Design review of a nanobody against a DUF2513 domain-containing protein

The target was a DUF2513 domain-containing protein from a Gemmatimonadales bacterium.

Target sequence: MKRDSILLARILKTIEAAPYDFSDTPLDLDLEGYSEDAIAYHVLLLHEAGMITASTHGISDDGRIRPRPIRLTWKGHEYLERTANGMSEEA

Starting nanobody, numbered sequentially along the chain: QVQLVESGGGSVQAGGSLRLSCAASGSGYRIERMGWYRQAPGKQRELVAAISRSGRARYADFVKGRFTISRDNAKNTVYLQMNSLKPEDTAVYYCKASAASYRDPDRSYQYWGQGTQVTVSS

Backbone model:
């Protein structure tokens, strides 16, 4: 499965937009056009890169453990801010 | 292609119950997320409940524990048990499924049923 930079950004933006109530309850991502396996793989990559925190609890119905996103880290916020600012020098 | 066949709609008095069913059929696809949306006259279609392949359920806030979504993966069928129905639940209820092709496992495609009417009388 290839790393998709569009999907990475969509995941990060979706986590940023979610309210955070300090419960550490994982988010359920519903990103149309992407399979559950593609979303799970990219959540794993973002967690590995230190851009999000994630829960590793639970087993999927296929017996695999898939990280579920909780919140952005400081690094995740900086990444989004950098990509938002890099295209709008005049703004 | 994936086809969705809905059943279980109808008319009930307020406080009553209905159970909706939706069977997905089609070869060459794995059915992933399934769910129910509704649309009342003059309103936009809104999520009611969704359930992942692993069985994780999600509900709209207006459900408030009155509805339960479940699925049978062997039959590719999703159910919506609707209890304590209110007149404001009157709408057309649509089944939605996402499916991944075994040939392109990174992408999913969205399929909609034709809808089933739910009418709740006061």
């Amino acid at each position: 499965m290839k790393r998709d930079s569009i999907l990475l950004a969509r995941i990060l933006k979706t986590i940023e937009a979610a309210p955070y109530d300090f419960s550490d309850t994982p988010l359920d991502l519903d990103l149309e056009g992407y399979s559950e396996d593609a979303i799970a793989y990219h959540v794993l990559l973002l967690h590995e890169a230190g851009m999000i925190t994630a829960s590793t609890h639970g087993i999927s119905d296929d017996g695999r453990i898939r990280p579920r996103p909780i919140r952005l880290t400081w690094k995740g916020h900086e990444y989004l801010e950098r990509t938002a600012n890099g295209m709008s020098e005049e703004a | 292609q994936v086809q969705l066949v809905e059943s279980g709609g109808g008319s009930v008095q307020a406080g009553g119950s209905l159970r909706l069913s939706c069977a997905a059929s089609g070869s060459g696809y794995r059915i992933e997320r399934m769910g129910w949306y509704r649309q009342a006259p003059g309103k936009q279609r809104e999520l009611v409940a969704a359930i992942s392949r692993s069985g994780r359920a999600r509900y709209a806030d207006f459900v408030k524990g009155r509805f339960t979504i479940s699925r049978d993966n062997a039959k590719n069928t999703v159910y919506l048990q609707m209890n304590s129905l209110k007149p404001e639940d009157t709408a057309v209820y649509y089944c939605k499924a996402s499916a991944a092709s075994y040939r392109d496992p990174d992408r999913s495609y969205q399929y909609w049923g034709q809808g089933t009417q739910v009418t709740v009388s006061s």

Nothing here was measured; every structure and every effect on binding is a computed prediction.

For R33L with D106F, predicted binding was lower than for the starting design, the initial reference. In CDR1, R33 had formed salt bridges with target D28 and D30, which leucine cannot make. In CDR3, D106 had rested against target M1 and hydrogen-bonded to S35 through its backbone. The mutant could not be placed reliably, but losing the cation beside an acidic loop was a plausible cause.

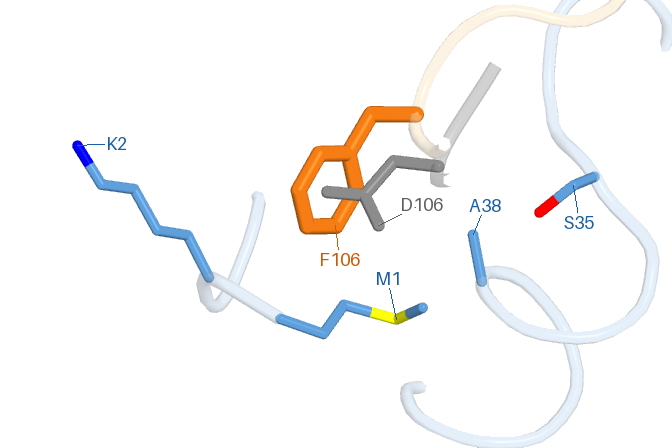
D106F is overlaid on the reference pose near target M1, K2, S35 and A38, with the old side chain gray, the new one orange and target residues blue. In every panel, a dashed line is a polar contact in that particular model; the text goes by what most predictions agree on, which may be fewer bonds.

Once R30N and R107Y were made, the modelled interaction was undermined. Asparagine removed the charge that had paired CDR1 residue R30 with D37 on a target helix, whereas R107 in CDR3 had only grazed target G33 to S35. The pose was uncertain, though the missing salt bridge seemed the likelier cost.

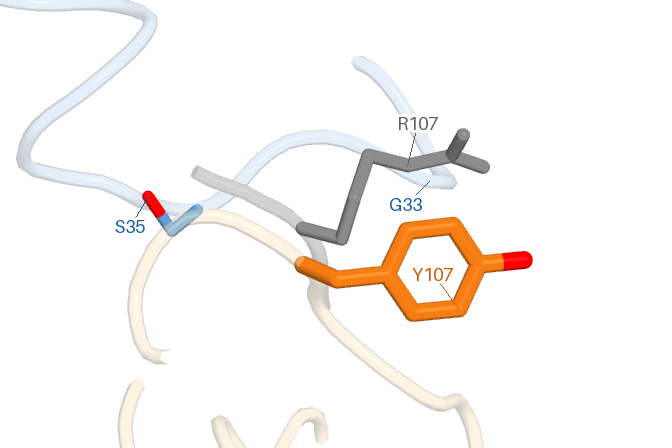
R107Y is overlaid on the reference pose beside target G33 and S35.

Incorporating R53K and R56Y, both in CDR2, reduced predicted affinity. R53 had lain against target D61 in a salt bridge, and R56 had sat near the like-charged target R68. Lysine kept the charge at 53 but lacked arginine's broad hydrogen-bonding group. With no dependable pose, neither substitution could be singled out.

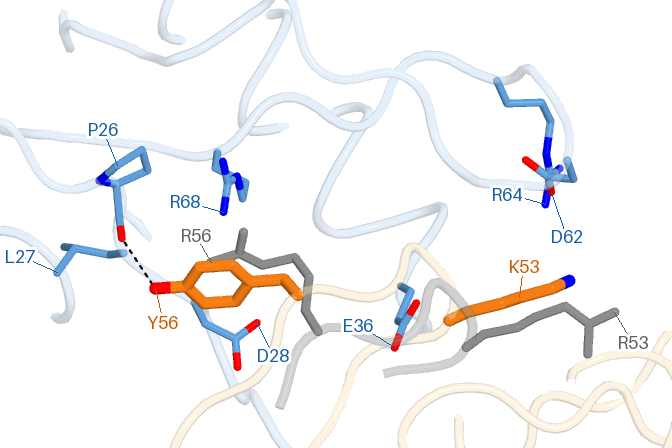
R53K and R56Y are shown with target residues including D28, E36, D62, R64 and R68.

For E32L, R107E and Q110Y together, computed binding was lower. Binder E32 in CDR1 had touched target S35 and E36 and hydrogen-bonded to the E36 backbone, while Q110 in CDR3 had leaned on the target's own E32. Leucine gave up a polar side chain, and R107E reversed a charge near an acidic surface. Either might have hurt, but the new contacts were unresolved.

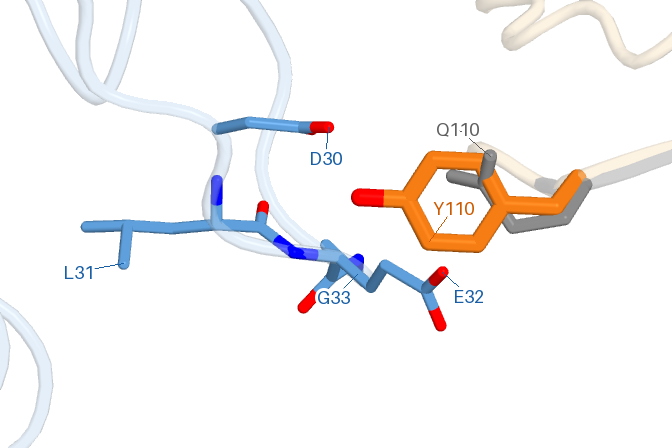
Q110Y is overlaid on the reference pose beside target D30, L31, E32 and G33.

Once R53Y and S54R were made, the predicted interaction weakened. Both original CDR2 residues had contacted target D61. Moving the arginine one position along evidently did not compensate for its removal from 53, although the mutant's placement was too uncertain to show why.

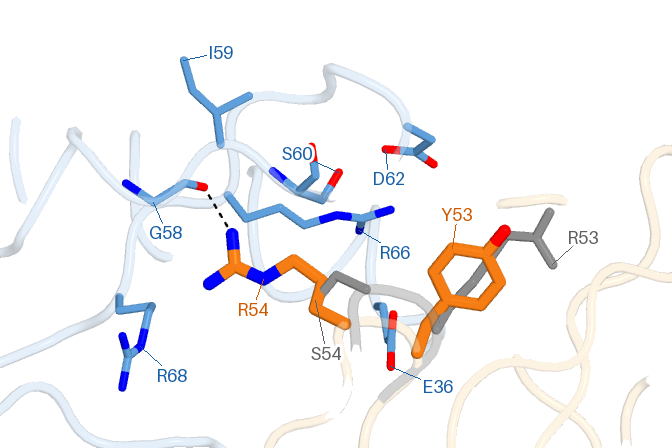
S54R and R53Y are shown with target residues including E36, S60, D62, R66 and R68.

Incorporating E32Y and R53H lowered expected affinity. Tyrosine put a bulky ring where binder E32 had met the start of the target helix at E36. Histidine, short and mostly neutral, was an unlikely stand-in for R53 opposite target D61. No reliable pose supported either explanation.

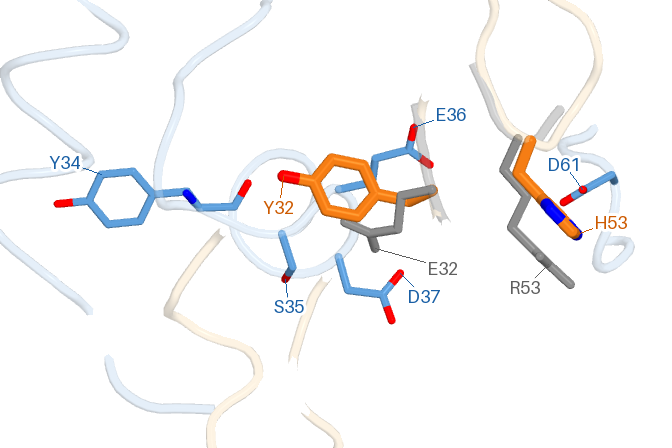
E32Y and R53H are overlaid on the reference pose near target S35, E36, D37 and D61.

For S52E with R53Y, predicted binding was again lower. S52 in CDR2 had only brushed target E36, so the pair added an acid near that glutamate while removing the partner of target D61. Charge repulsion was a reasonable inference, though the binding mode was unsettled.

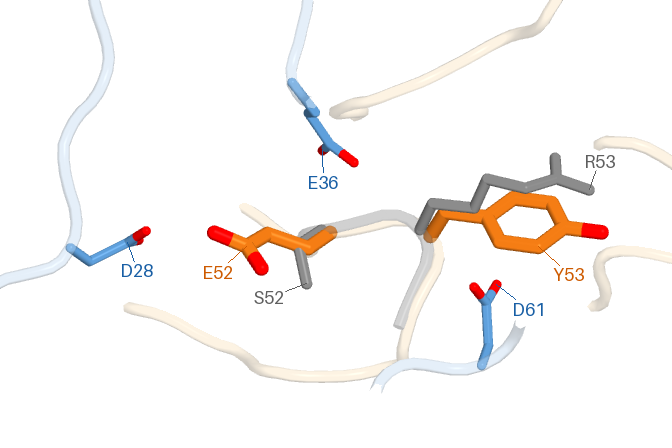
S52E and R53Y are overlaid on the reference pose near target D28, E36 and D61.

Once R53S, R107P and S108V were made, the modelled interaction suffered, and no trustworthy pose emerged. Serine could not reproduce the R53 salt bridge. In CDR3, S108 had hydrogen-bonded to the backbone of target G33 and Y34. Valine lacked its hydroxyl, and a neighboring proline might have distorted the loop.

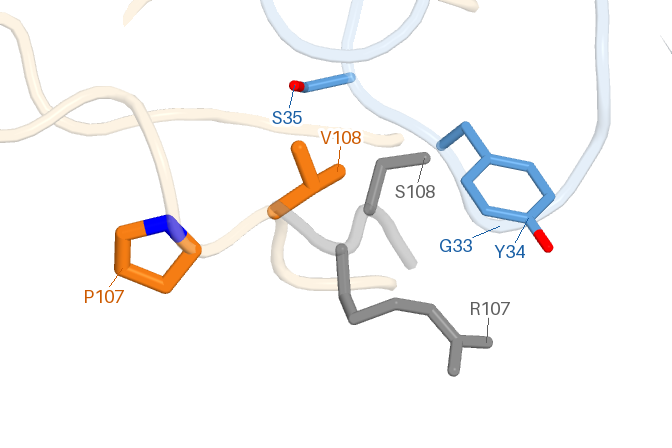
S108V and R107P are shown beside target G33, Y34 and S35.

Incorporating R33T and S52N reduced predicted affinity. Threonine was too short and uncharged to replace the links from R33 to target D28, D30 and the L29 backbone, while position 52 had little contact to lose. The pose was doubtful, but like the R33L mutant, this one suggested that the acidic loop needed its arginine partner.

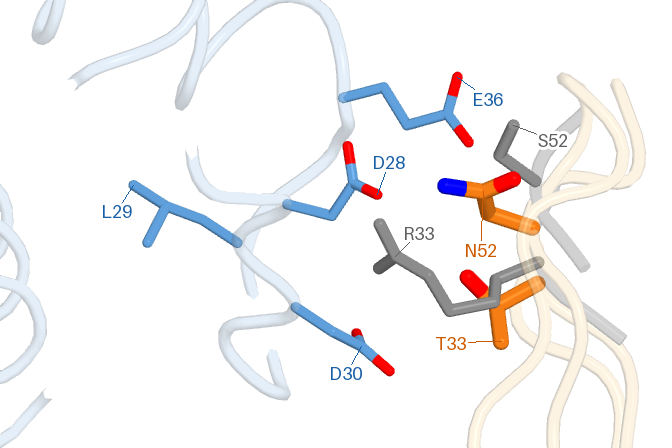
R33T and S52N are shown with target D28, L29, D30 and E36.

For R56Y with D106E, predicted binding was about steady, and the reference was kept. Y56 lay against R68 on a target strand, replacing a like-charge encounter. E106 retained contact with target M1 and the backbone pairing with S35, and reached the K2 backbone. These changes brought no clear net gain, but the tolerance of Y56 here pointed to R53K as the likelier liability in their earlier pairing.

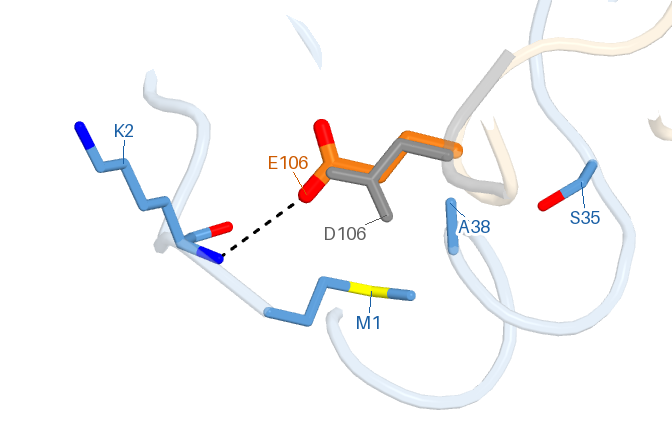
D106E is shown with target M1, K2, S35 and A38.

Once R30K, D106E and S108D were made, the computed interaction was roughly preserved, and the reference again stood. Lysine retained a positive charge that could serve target D37, and the backbone bonds from 106 and 108 did not in principle require particular side chains. The pose was unreliable, however, so none of these contacts could be confirmed.

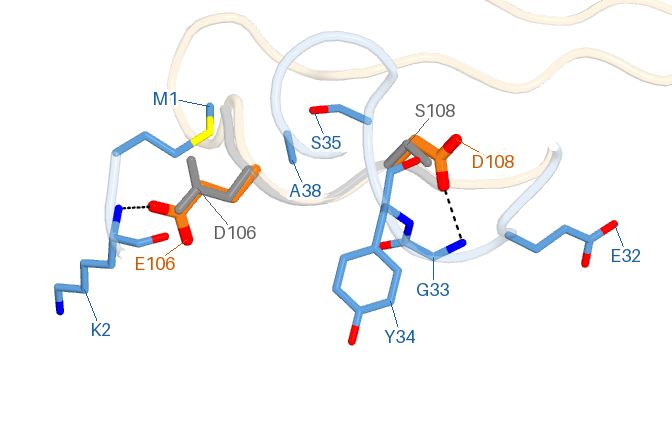
D106E and S108D are shown with target residues including M1, K2, G33, Y34 and S35.

Incorporating R30Y and E32N decreased expected affinity. Tyrosine removed the cation facing target D37, and any relief asparagine gave from repulsion with target E36 was not enough. The mutant could not be positioned with confidence, but both mutants with a neutral residue at 30 had now fared worse, unlike the one with lysine.

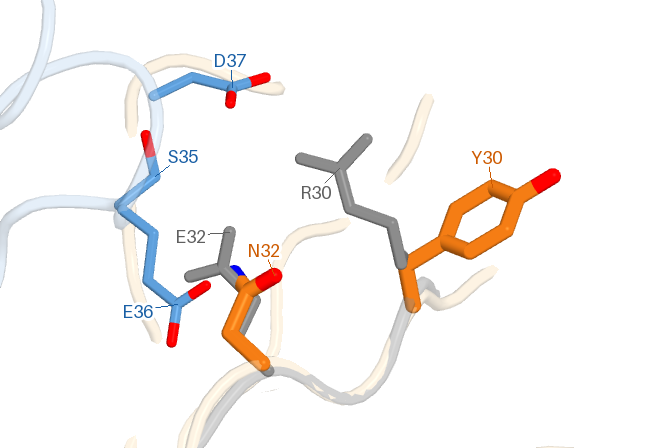
E32N and R30Y are overlaid on the reference pose beside target S35, E36 and D37.

For E32D with S54Y, predicted binding was higher, and this mutant became the reference. S54 had merely touched target D61. Y54 lay against target E36, A40, S60 and R66, hydrogen-bonded to D37 and the backbone of E36 and D37, and paired its own backbone with that of D61. A ring with a polar tip seemed well suited to spanning helix and loop. The shorter D32 kept its bond to the target E36 backbone, along with the like-charge proximity. Elsewhere, binder R53 lost its D61 salt bridge and gained a backbone hydrogen bond to E36, and binder R58 met target D28. The tyrosine offered the clearest explanation, but it was not tested alone.

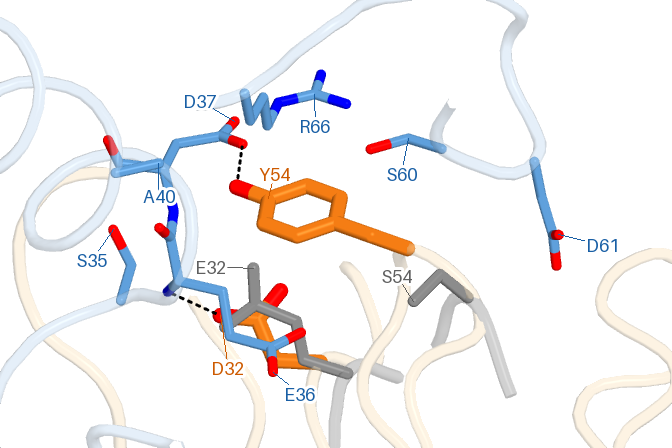
S54Y and E32D are shown with target residues including E36, D37, A40, S60, D61 and R66.

Once R56W and D106S were made, the predicted interaction was strengthened, and both were carried forward. R56 had pressed against the like-charged target R68. W56 instead contacted target G58, R66 and R68 and hydrogen-bonded to the I59 backbone. The broad indole plausibly suited the arginines better, and it offered more surface than the tyrosine tried without gain in a different background. S106 kept the backbone pairing with target S35 but let go of M1, and binder R107 lost a salt bridge that the reference had made with target D4. Neither loss prevented the joint improvement.

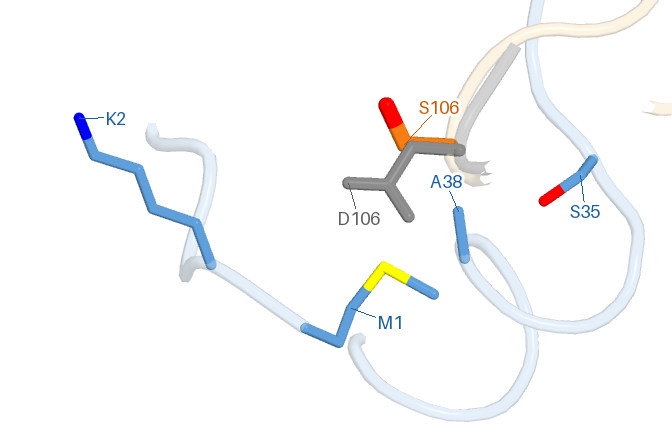
D106S is shown with target M1, K2, S35 and A38.

Incorporating R58V, R107K and S108A boosted predicted affinity, giving a new reference. In CDR2, V58 still touched target D28 but gave up the salt bridge of R58. K107 stayed as peripheral as the arginine had been. A108 kept the backbone bond to target G33 and traded the hydrogen bond to Y34 for close contact with Y34 and S35. A snug methyl group may have helped, but with polar bonds lost, the contacts did not fully explain the gain.

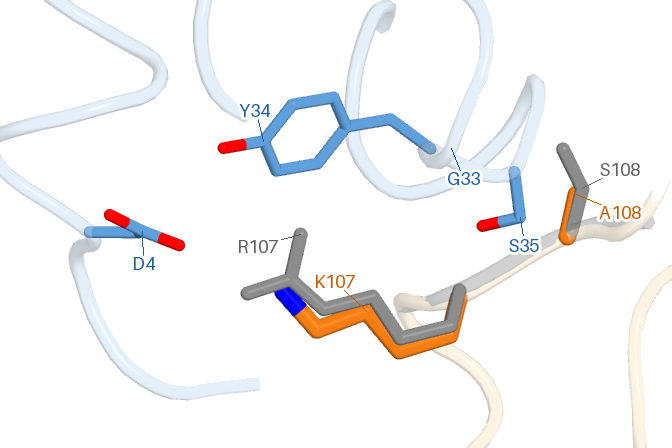
S108A and R107K are shown with target D4, G33, Y34 and S35.

For G55N, K96R and Q110M together, predicted binding was far lower, and the reference was retained. In CDR3, R96 kept the salt bridge of K96 with target E32, and M110 touched that glutamate as Q110 had. In CDR2, G55 had skimmed target D61, whereas N55 found no stable partner. Its neighbors also slipped: Y54 lost target A40 and the D37 backbone bond, and W56 lost R66. Glycine may have allowed a loop shape that seated both rings, although G55N was not isolated.

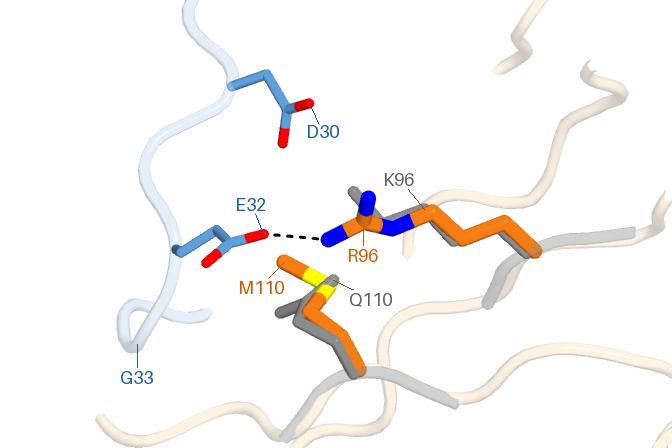
Q110M and K96R are shown with target D30, E32 and G33.

The best design overall carried E32D, S54Y, R56W, R58V, D106S, R107K and S108A. It was predicted to bind far better than the starting nanobody, with a confidently modelled interface.

Final sequence: QVQLVESGGGSVQAGGSLRLSCAASGSGYRIDRMGWYRQAPGKQRELVAAISRYGWAVYADFVKGRFTISRDNAKNTVYLQMNSLKPEDTAVYYCKASAASYRDPSKAYQYWGQGTQVTVSS

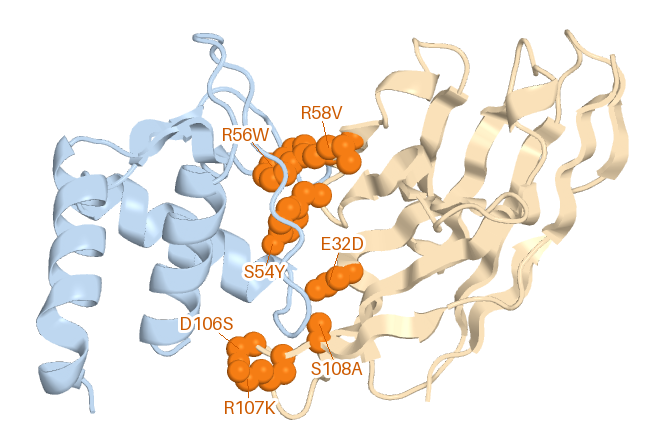
The final complex is shown with the target pale blue, the binder pale orange and the side chains that differ from the start as orange spheres.

Taken together, the predictions favored positive charges facing the target's acids: binder R33 against D28 and D30, K96 against target E32, and R30 and R53 against D37 in the final model. Lysine appeared tolerable at 30, but every mutant replacing R53 fared worse. They also favored aromatics in CDR2, with Y54 between the target helix and the loop around S60, and W56 against R66 and R68. CDR3 held target G33 and S35 through the backbone of P105, S106 and A108, with small side chains sufficient at 106 and 108. The preferred design also had a short acid at 32, valine at 58 and glutamine at 110. Because substitutions always came in groups, these assignments remained inferences. On that evidence, the changes to avoid were neutralizing 30 or 33, replacing R53, and making G55N, K96R and Q110M together, with the loss of glycine between the two rings the leading suspect.